# Editing a minibinder against a Strongyloides P-loop hydrolase

The target was a Strongyloides protein containing a P-loop nucleoside triphosphate hydrolase domain, and the sequence used may represent only one domain.

Target: MCIPPRRITMKEYQPFCEDKYNINPFHYNDFQMNYEIIKNIYKFRKTYIPSADTYKIYYSLNEENKHDIRITGIHDFEMFISYFPLILDTVTKSSFSGVKSMRPKIVFLCNTSDDAINIYTMITNFANGLNIKVALSNHTQKMKTNFDNMKLPFMILVTTVKNFEYHLSKNVLYLTDCSYFVMINLSTWKKDFAYPVLVALMISSGWSPKNQCSVIATSEEFSYTSQDIFNYFSYKNYYDINI

Starting minibinder, 94 residues: MKKKLTEWEFTIELLLLVARFRYKDAEEQKKILREMRKLIRDNSGNKGQALEIALEYFKHYYEDNKNNPDKEIREVAKKAYELLKEAVEEYKKR

Computed backbone of the complex, before any changes:
Amino acid sequence: MCIPPRRITMKEYQPFCEDKYNINPFHYNDFQMNYEIIKNIYKFRKTYIPSADTYKIYYSLNEENKHDIRITGIHDFEMFISYFPLILDTVTKSSFSGVKSMRPKIVFLCNTSDDAINIYTMITNFANGLNIKVALSNHTQKMKTNFDNMKLPFMILVTTVKNFEYHLSKNVLYLTDCSYFVMINLSTWKKDFAYPVLVALMISSGWSPKNQCSVIATSEEFSYTSQDIFNYFSYKNYYDINI
Amino acid sequence: MKKKLTEWEFTIELLLLVARFRYKDAEEQKKILREMRKLIRDNSGNKGQALEIALEYFKHYYEDNKNNPDKEIREVAKKAYELLKEAVEEYKKR
């Protein structure tokens, strides 16, 4: 597969902080997020002030010309909250026609069912009280159950590579509304000839990686293998951010 | 003379046929191979990367199925591997 050239560009941001009063001019409000989402950030982080690295991530995701992002760091809740609240805010504001079946606005793709369950739990815990519909499709459920869950309206799909490929091949999932494609814990993924095939299925299902959809990849490290896998899915310039 | 697909368009079309092949019975797989042969023939040129990806898939499919008790699966697996092997060899001659 021909992979377009990539460049890593990052506008450098430093939180402005007055030493005497420790005032930080950078705030989650700088991104005009829904107050209820900011409240939930506070519930878990106990602050309204993002780290410098989180601010860079939010800035890049808030740009008019969306870019892709590689995020390096420990696979934990702090990694999750460094990107999820903003992409959730973005898709909820852009969705006047409501939530539809089979057409997620955010897809989380995991290598294992354990990672999928972990991410699903983080989403449901964070989004408590926000009326966000999330579908989980992994191998711990019968395929009929996975399919039936996707017939209900949902905004977010959490799934595994194997199940995702299956659903796309059966025309029970469409990516025409997908604004964010999140690849979880890429350091655990292995080389597989199935990834280019999966990309072809995604494009055939309406995925728009050059324009509408931003790819976010998280990993504890980006080895040559992890970068090769990312390159199958990334079709825009990307930021590389360590947290 | 028909306009040939770009490298990107060819890659997507070829790999979609590979994806469809994975989940079909032997009769449908034979039809997909005919589509694949026509696609490759109609789009000769510098498109070897997609062909090599497809070859790798069908090499594994053949190795997994060369002793399958179903004769139709054995035949389609062999034909698929040979098709992509020939296509890659022809590409490399350029």

The site was largely helical. It combined a mostly nonpolar stretch, from the target's Phe193 to Ser204, with a more polar one including Glu165, Tyr166 and Ser169. Binder helix 1 lay across both, while helix 3 met the target's Phe193, Pro196 and N-terminus.

All structures and binding outcomes here were predicted by computer, and none was measured. Each mutant was made from, and compared with, the best design so far, called the template.

## 1. Trp8Ile and Leu16Thr

These helix 1 edits were predicted to be damaging. Trp8 had packed against the target's Met1, Ile203 and Tyr235, and Leu16 against Ala200, Leu201 and Ser204. The mutant could not be placed reliably. Both replacements are smaller and β-branched, so lost packing or a less stable helix could have been responsible.

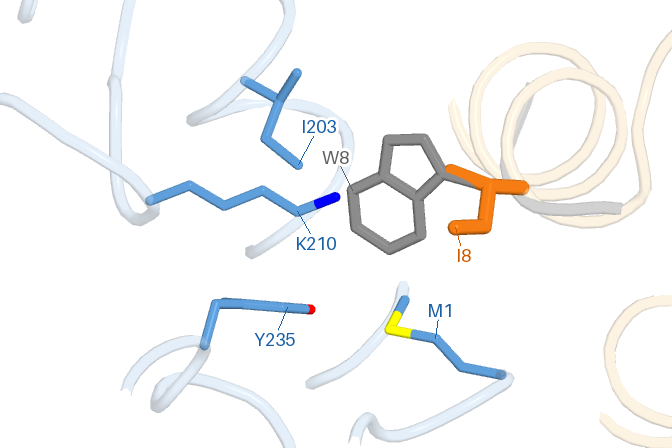
Trp8Ile, overlaid on the template's pose near target Met1, Ile203 and Tyr235, with the old side chain gray, the new one orange and target residues blue. Throughout, dashed lines are the polar contacts of just the one model drawn; the text follows the consensus of the predictions, so the two can differ.

## 2. Leu16Ala and Gln49Glu

Together these were predicted to be highly beneficial, and the mutant became the template. Ala16 only grazed the target's Ala200, Leu201 and Ser204, where leucine had packed. In helix 3, Glu49 still lay against target Met1, but its hydrogen bond moved from the backbone of Cys2 to that of Met1.

Elsewhere, the binder's Arg20 gained packing on Leu201 and a hydrogen bond to Ser204, and its Tyr23 gained a hydrogen bond to Glu165. Removing bulk may have let helix 1 seat better, although neither edit was tested alone.

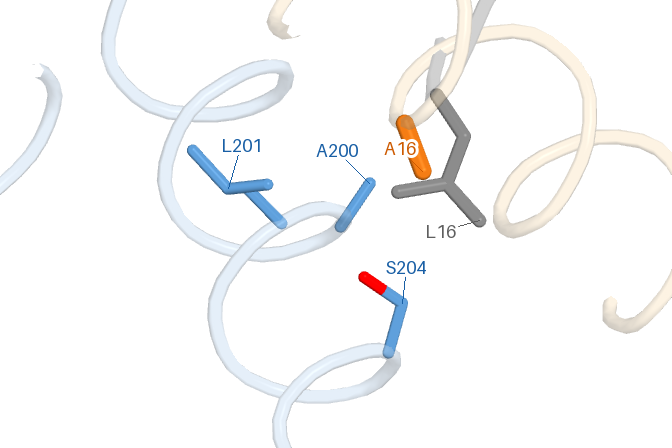
Leu16Ala with target Ala200, Leu201 and Ser204.

## 3. Glu7Gly and Tyr57Phe

The pair was predicted to be deleterious. Tyr57, in helix 3, had hydrogen-bonded to the target's Glu165 and packed on Val197, whereas phenylalanine, lacking the hydroxyl, rested on Phe193. Position 7 lost only a faint contact with target Met1. The missing hydrogen bond was a plausible cause, though glycine could also have loosened helix 1.

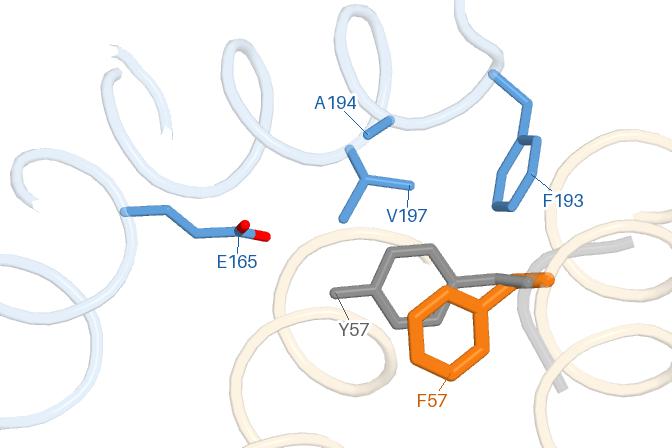
Tyr57Phe with target Glu165, Phe193, Ala194 and Val197.

## 4. Ala16Ser and Ala19Asp

These edits were predicted to be severely damaging, and no dependable complex emerged. Both alanines had faced the target's Leu201 from helix 1, with Ala19 packed against it. Burying polar groups there, especially a charged aspartate, would probably be costly.

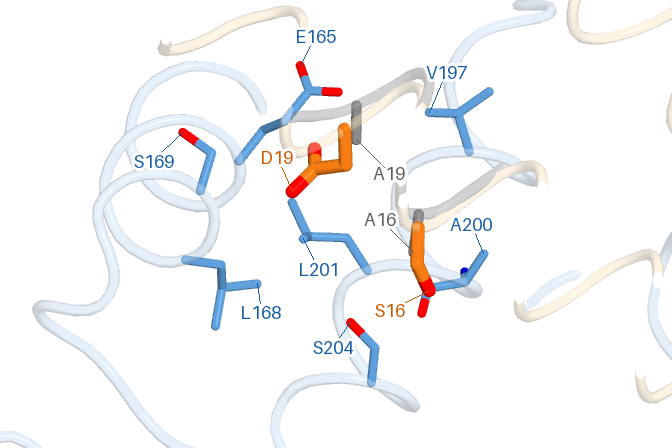
Ala19Asp and Ala16Ser, overlaid on the template's pose near target Val197, Ala200, Leu201 and Ser204.

## 5. Leu15Phe and Glu49Leu

This mutant's edits were predicted to be strongly deleterious, leaving its position on the target uncertain. Leu15, in helix 1, had packed on the target's Pro196 and Val197, where a rigid ring might fit less well. Leucine at 49 could not reproduce the glutamate's hydrogen bond to the Met1 backbone. Either might have contributed.

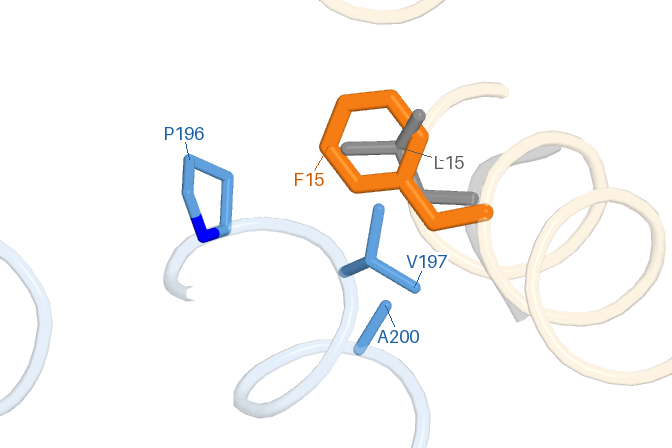
Leu15Phe with target Pro196, Val197 and Ala200.

## 6. Arg20Leu

On its own, this helix 1 edit was predicted to be damaging. Leucine kept the packing on the target's Leu201 and added Ser169, but lost arginine's hydrogen bond to Ser204. The binder's Glu56 also came away from target Phe193. With serines on either side, this spot may prefer a long side chain with a polar tip.

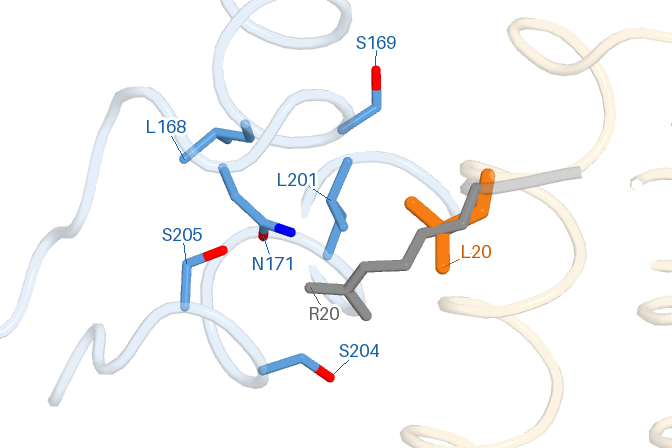
Arg20Leu with target Ser169, Leu201 and Ser204.

## 7. Arg20Trp and Leu-sized His60Val

The combination was predicted to be deleterious. Tryptophan packed on the target's Ser169 and Leu201 without bonding to Ser204, and the binder's Tyr23 lost its hydrogen bond to Glu165. Val60, in helix 3, still met target Phe193, as histidine had. The result echoed Arg20Leu, although valine may have shared the cost.

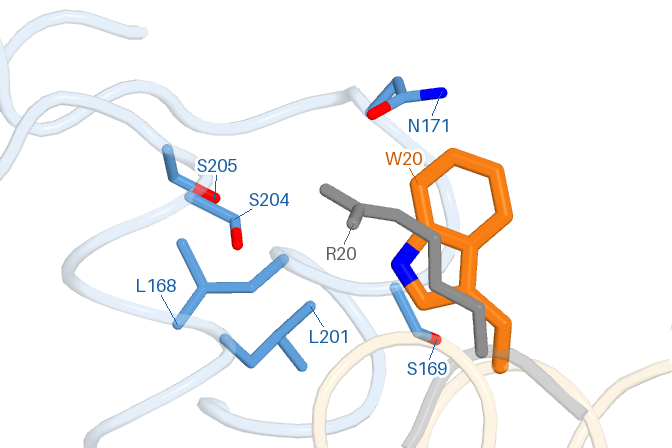
Arg20Trp with target Ser169, Leu201 and Ser204.

## 8. Lys24Glu and Met36Ile

These edits were predicted to be advantageous, and both were carried forward. Lys24, in the loop after helix 1, had merely brushed the target's Ser169, whereas glutamate formed a salt bridge with Lys170. Position 36, in helix 2, had no lasting target contact either way, making the charge reversal the likelier, though unproven, source of the gain. The binder's Leu15 also traded target Pro196 for Ala200, and its Val18 left Val197.

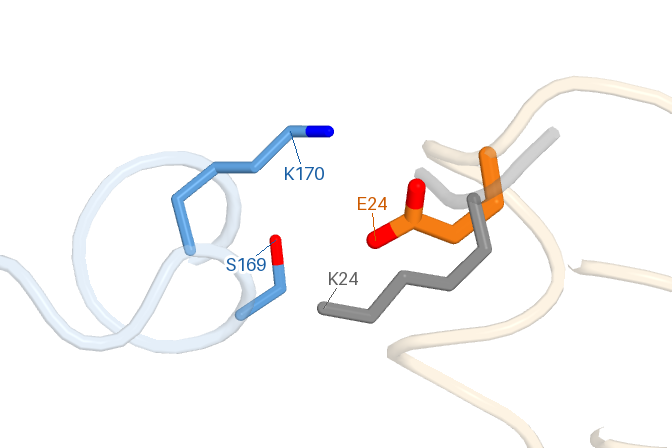
Lys24Glu with target Ser169 and Lys170.

## 9. Leu15Phe

Tested alone, this edit was predicted to be damaging. The ring kept leucine's contacts with the target's Val197 and Ala200 and added Pro196, but the binder's Tyr57 lost its packing on Ala194. Extra bulk on helix 1 may have disturbed the seating of helix 3.

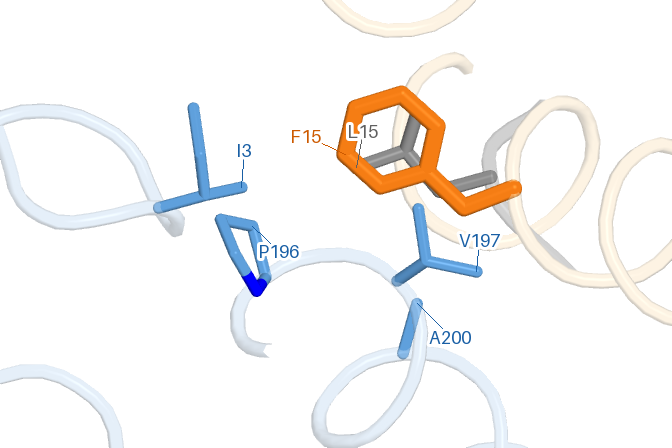
Leu15Phe with target Pro196, Val197 and Ala200.

## 10. Arg41Lys

This swap was predicted to be neutral, and the template was retained. Neither side chain made a steady contact with the target from helix 2, and the positive charge was conserved.

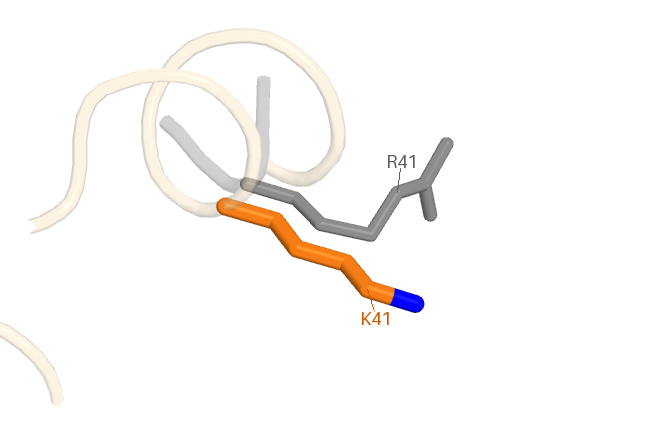
Arg41Lys, with no target residue near enough to be drawn.

## 11. Ile12Asn and Ala19Leu

These helix 1 edits were predicted to be highly deleterious, with no convincing bound arrangement. Ile12 had covered the target's Ala200, Ile203 and Ser204, a mostly nonpolar patch ill suited to an amide. Ala19 had already touched Leu201, so leucine may have lacked room. The two effects could not be separated.

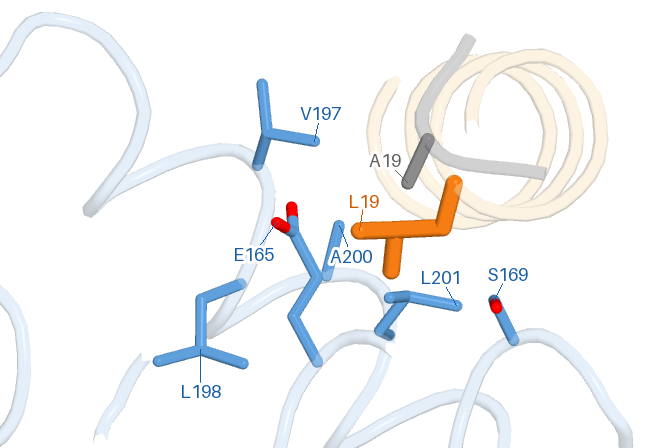
Ala19Leu, overlaid on the template's pose near target Glu165, Val197 and Leu201.

## 12. Trp8Val and Tyr23Lys

Replacing both helix 1 aromatics was predicted to be severely damaging, and the mutant found no reliable placement. Trp8 had rested on the target's Ile203 and Tyr235. Tyr23 had packed on Glu165, Tyr166 and Ser169, hydrogen-bonding to Glu165 and, through a backbone interaction, to Lys170. Valine and lysine probably could not replace those broad ring surfaces.

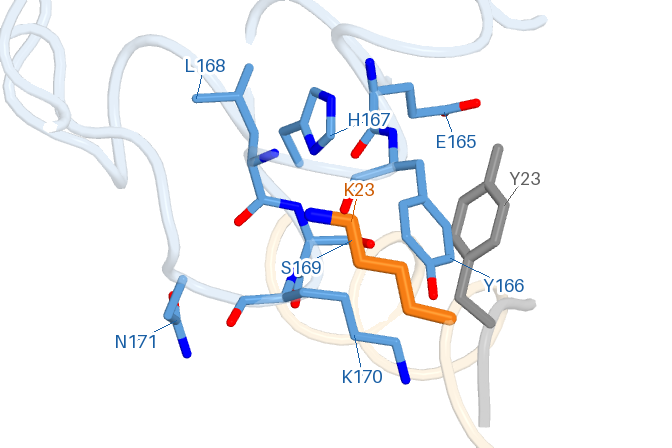
Tyr23Lys, overlaid on the template's pose near target Glu165, Tyr166, Ser169 and Lys170.

## 13. Arg20Lys and Phe58Met

The pair was predicted to be beneficial and gave the next template. Lys20 packed on the target's Ser169 and Leu201, just as arginine by then did, and position 58, in helix 3, had no steady target contact before or after. The contacts did not explain the gain. Unlike leucine and tryptophan, however, lysine preserved a flexible, positively charged side chain at 20.

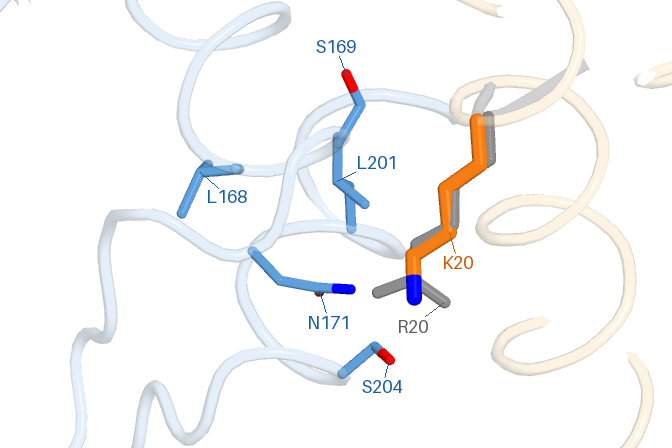
Arg20Lys with target Ser169, Leu201 and Ser204.

## 14. Ala19Gly

This single edit was predicted to be advantageous and was kept. Alanine had packed on the target's Leu201, while glycine only skimmed Glu165, Ser169, Val197 and Leu201. The binder's Ala16 took up packing on target Ala200 as Leu15 gave it up. Glycine usually destabilizes a helix, but removing the methyl may have allowed a closer fit, consistent with the poor showing of mutants carrying aspartate or leucine here.

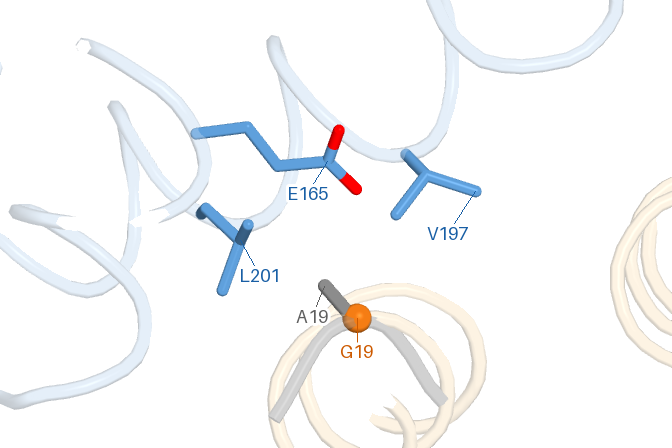
Ala19Gly with target Glu165, Val197 and Leu201.

## 15. Ile12Trp

The edit was predicted to be deleterious. Tryptophan retained the contacts with the target's Ala200 and Ile203 and reached Val199, but the binder shifted. Its Trp8 picked up target Lys210 while its Glu56 lost Phe193. The indole was probably too large for the original seating.

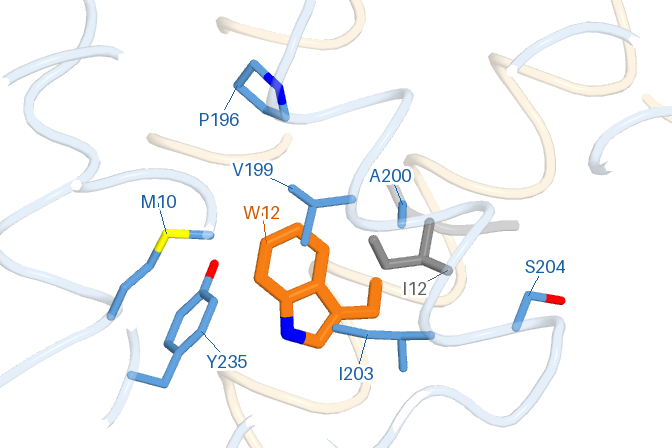
Ile12Trp with target Val199, Ala200 and Ile203.

## 16. Glu24Asn and Glu56Ala

These edits were predicted to be tolerated, without enough difference to replace the template. Asn24 gave up the salt bridge and only lightly touched the target's Ser169 and Lys170. Ala56, in helix 3, still packed on Phe193. The salt bridge thus appeared dispensable, unless Ala56 compensated, and mutant 8 may have gained partly by removing a lysine near target Lys170.

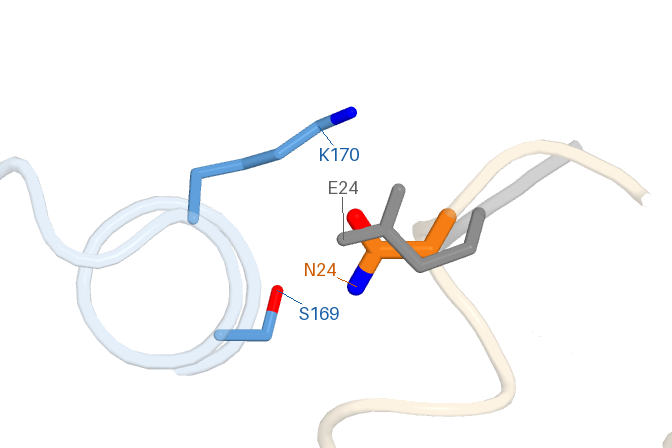
Glu24Asn with target Ser169 and Lys170.

## 17. Tyr23Trp

This exchange was predicted to be neutral, so tyrosine stayed. Tryptophan preserved the packing on the target's Glu165, Tyr166 and Ser169 and the hydrogen bonds to Glu165 and Lys170, and it also reached Lys162. Either aromatic hydrogen-bond donor seemed to suit the position.

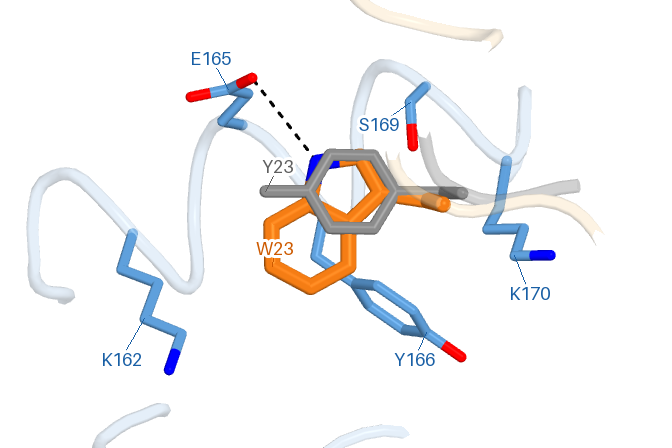
Tyr23Trp with target Lys162, Glu165, Tyr166, Ser169 and Lys170.

## 18. Ile53Val and Tyr57Lys

These helix 3 edits were predicted to be strongly damaging, and no trustworthy complex was obtained. Ile53 had packed on the target's Pro196. Tyr57 had lain against Phe193, Ala194 and Val197 while hydrogen-bonding to Glu165. Lysine might pair with that glutamate but would cover the nonpolar surface poorly, and the shorter valine may have added to the loss.

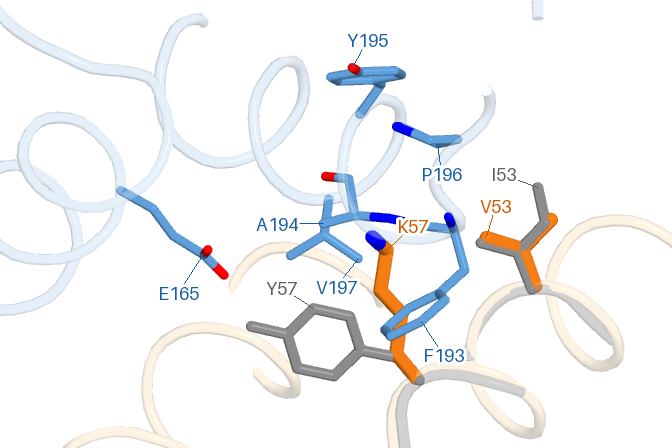
Tyr57Lys and Ile53Val, overlaid on the template's pose near target Glu165, Phe193, Pro196 and Val197.

## What the target wants from a binder

The best design was mutant 14, carrying Leu16Ala, Ala19Gly, Arg20Lys, Lys24Glu, Met36Ile, Gln49Glu and Phe58Met. It was predicted to bind far better than the starting design, with a confidently modelled interface.

Final design: MKKKLTEWEFTIELLALVGKFRYEDAEEQKKILREIRKLIRDNSGNKGEALEIALEYMKHYYEDNKNNPDKEIREVAKKAYELLKEAVEEYKKR

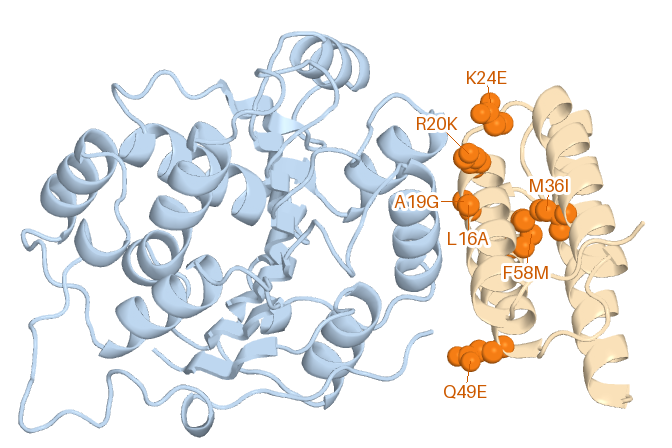
The final complex, with the target pale blue, the binder pale orange and side chains that differ from the start as orange spheres.

The predictions favored a helix 1 with little bulk facing the target's Ala200 and Leu201: alanine at binder position 16 and glycine at 19. Beside these, medium-sized aliphatic residues suited positions 12 and 15, over Pro196, Val197, Ala200 and Ile203. Lysine or arginine suited 20, and glutamate, or perhaps asparagine, suited 24 near target Lys170.

They also favored keeping the binder's aromatics: Trp8 on the target's Ile203 and Tyr235, and Tyr57 and a tyrosine or tryptophan at 23, both hydrogen-bonding to Glu165. The evidence for Trp8 and Tyr57 came only from paired edits. Binder Ile53 on Pro196, with Glu56 and His60 on Phe193, completed the interface.

The changes to avoid, by these predictions, were large rings at 12 or 15, hydrophobic replacements at 20 and, less certainly, polar groups at 12 or 16 and larger side chains at 19. Touching more of the target did not by itself improve predicted binding.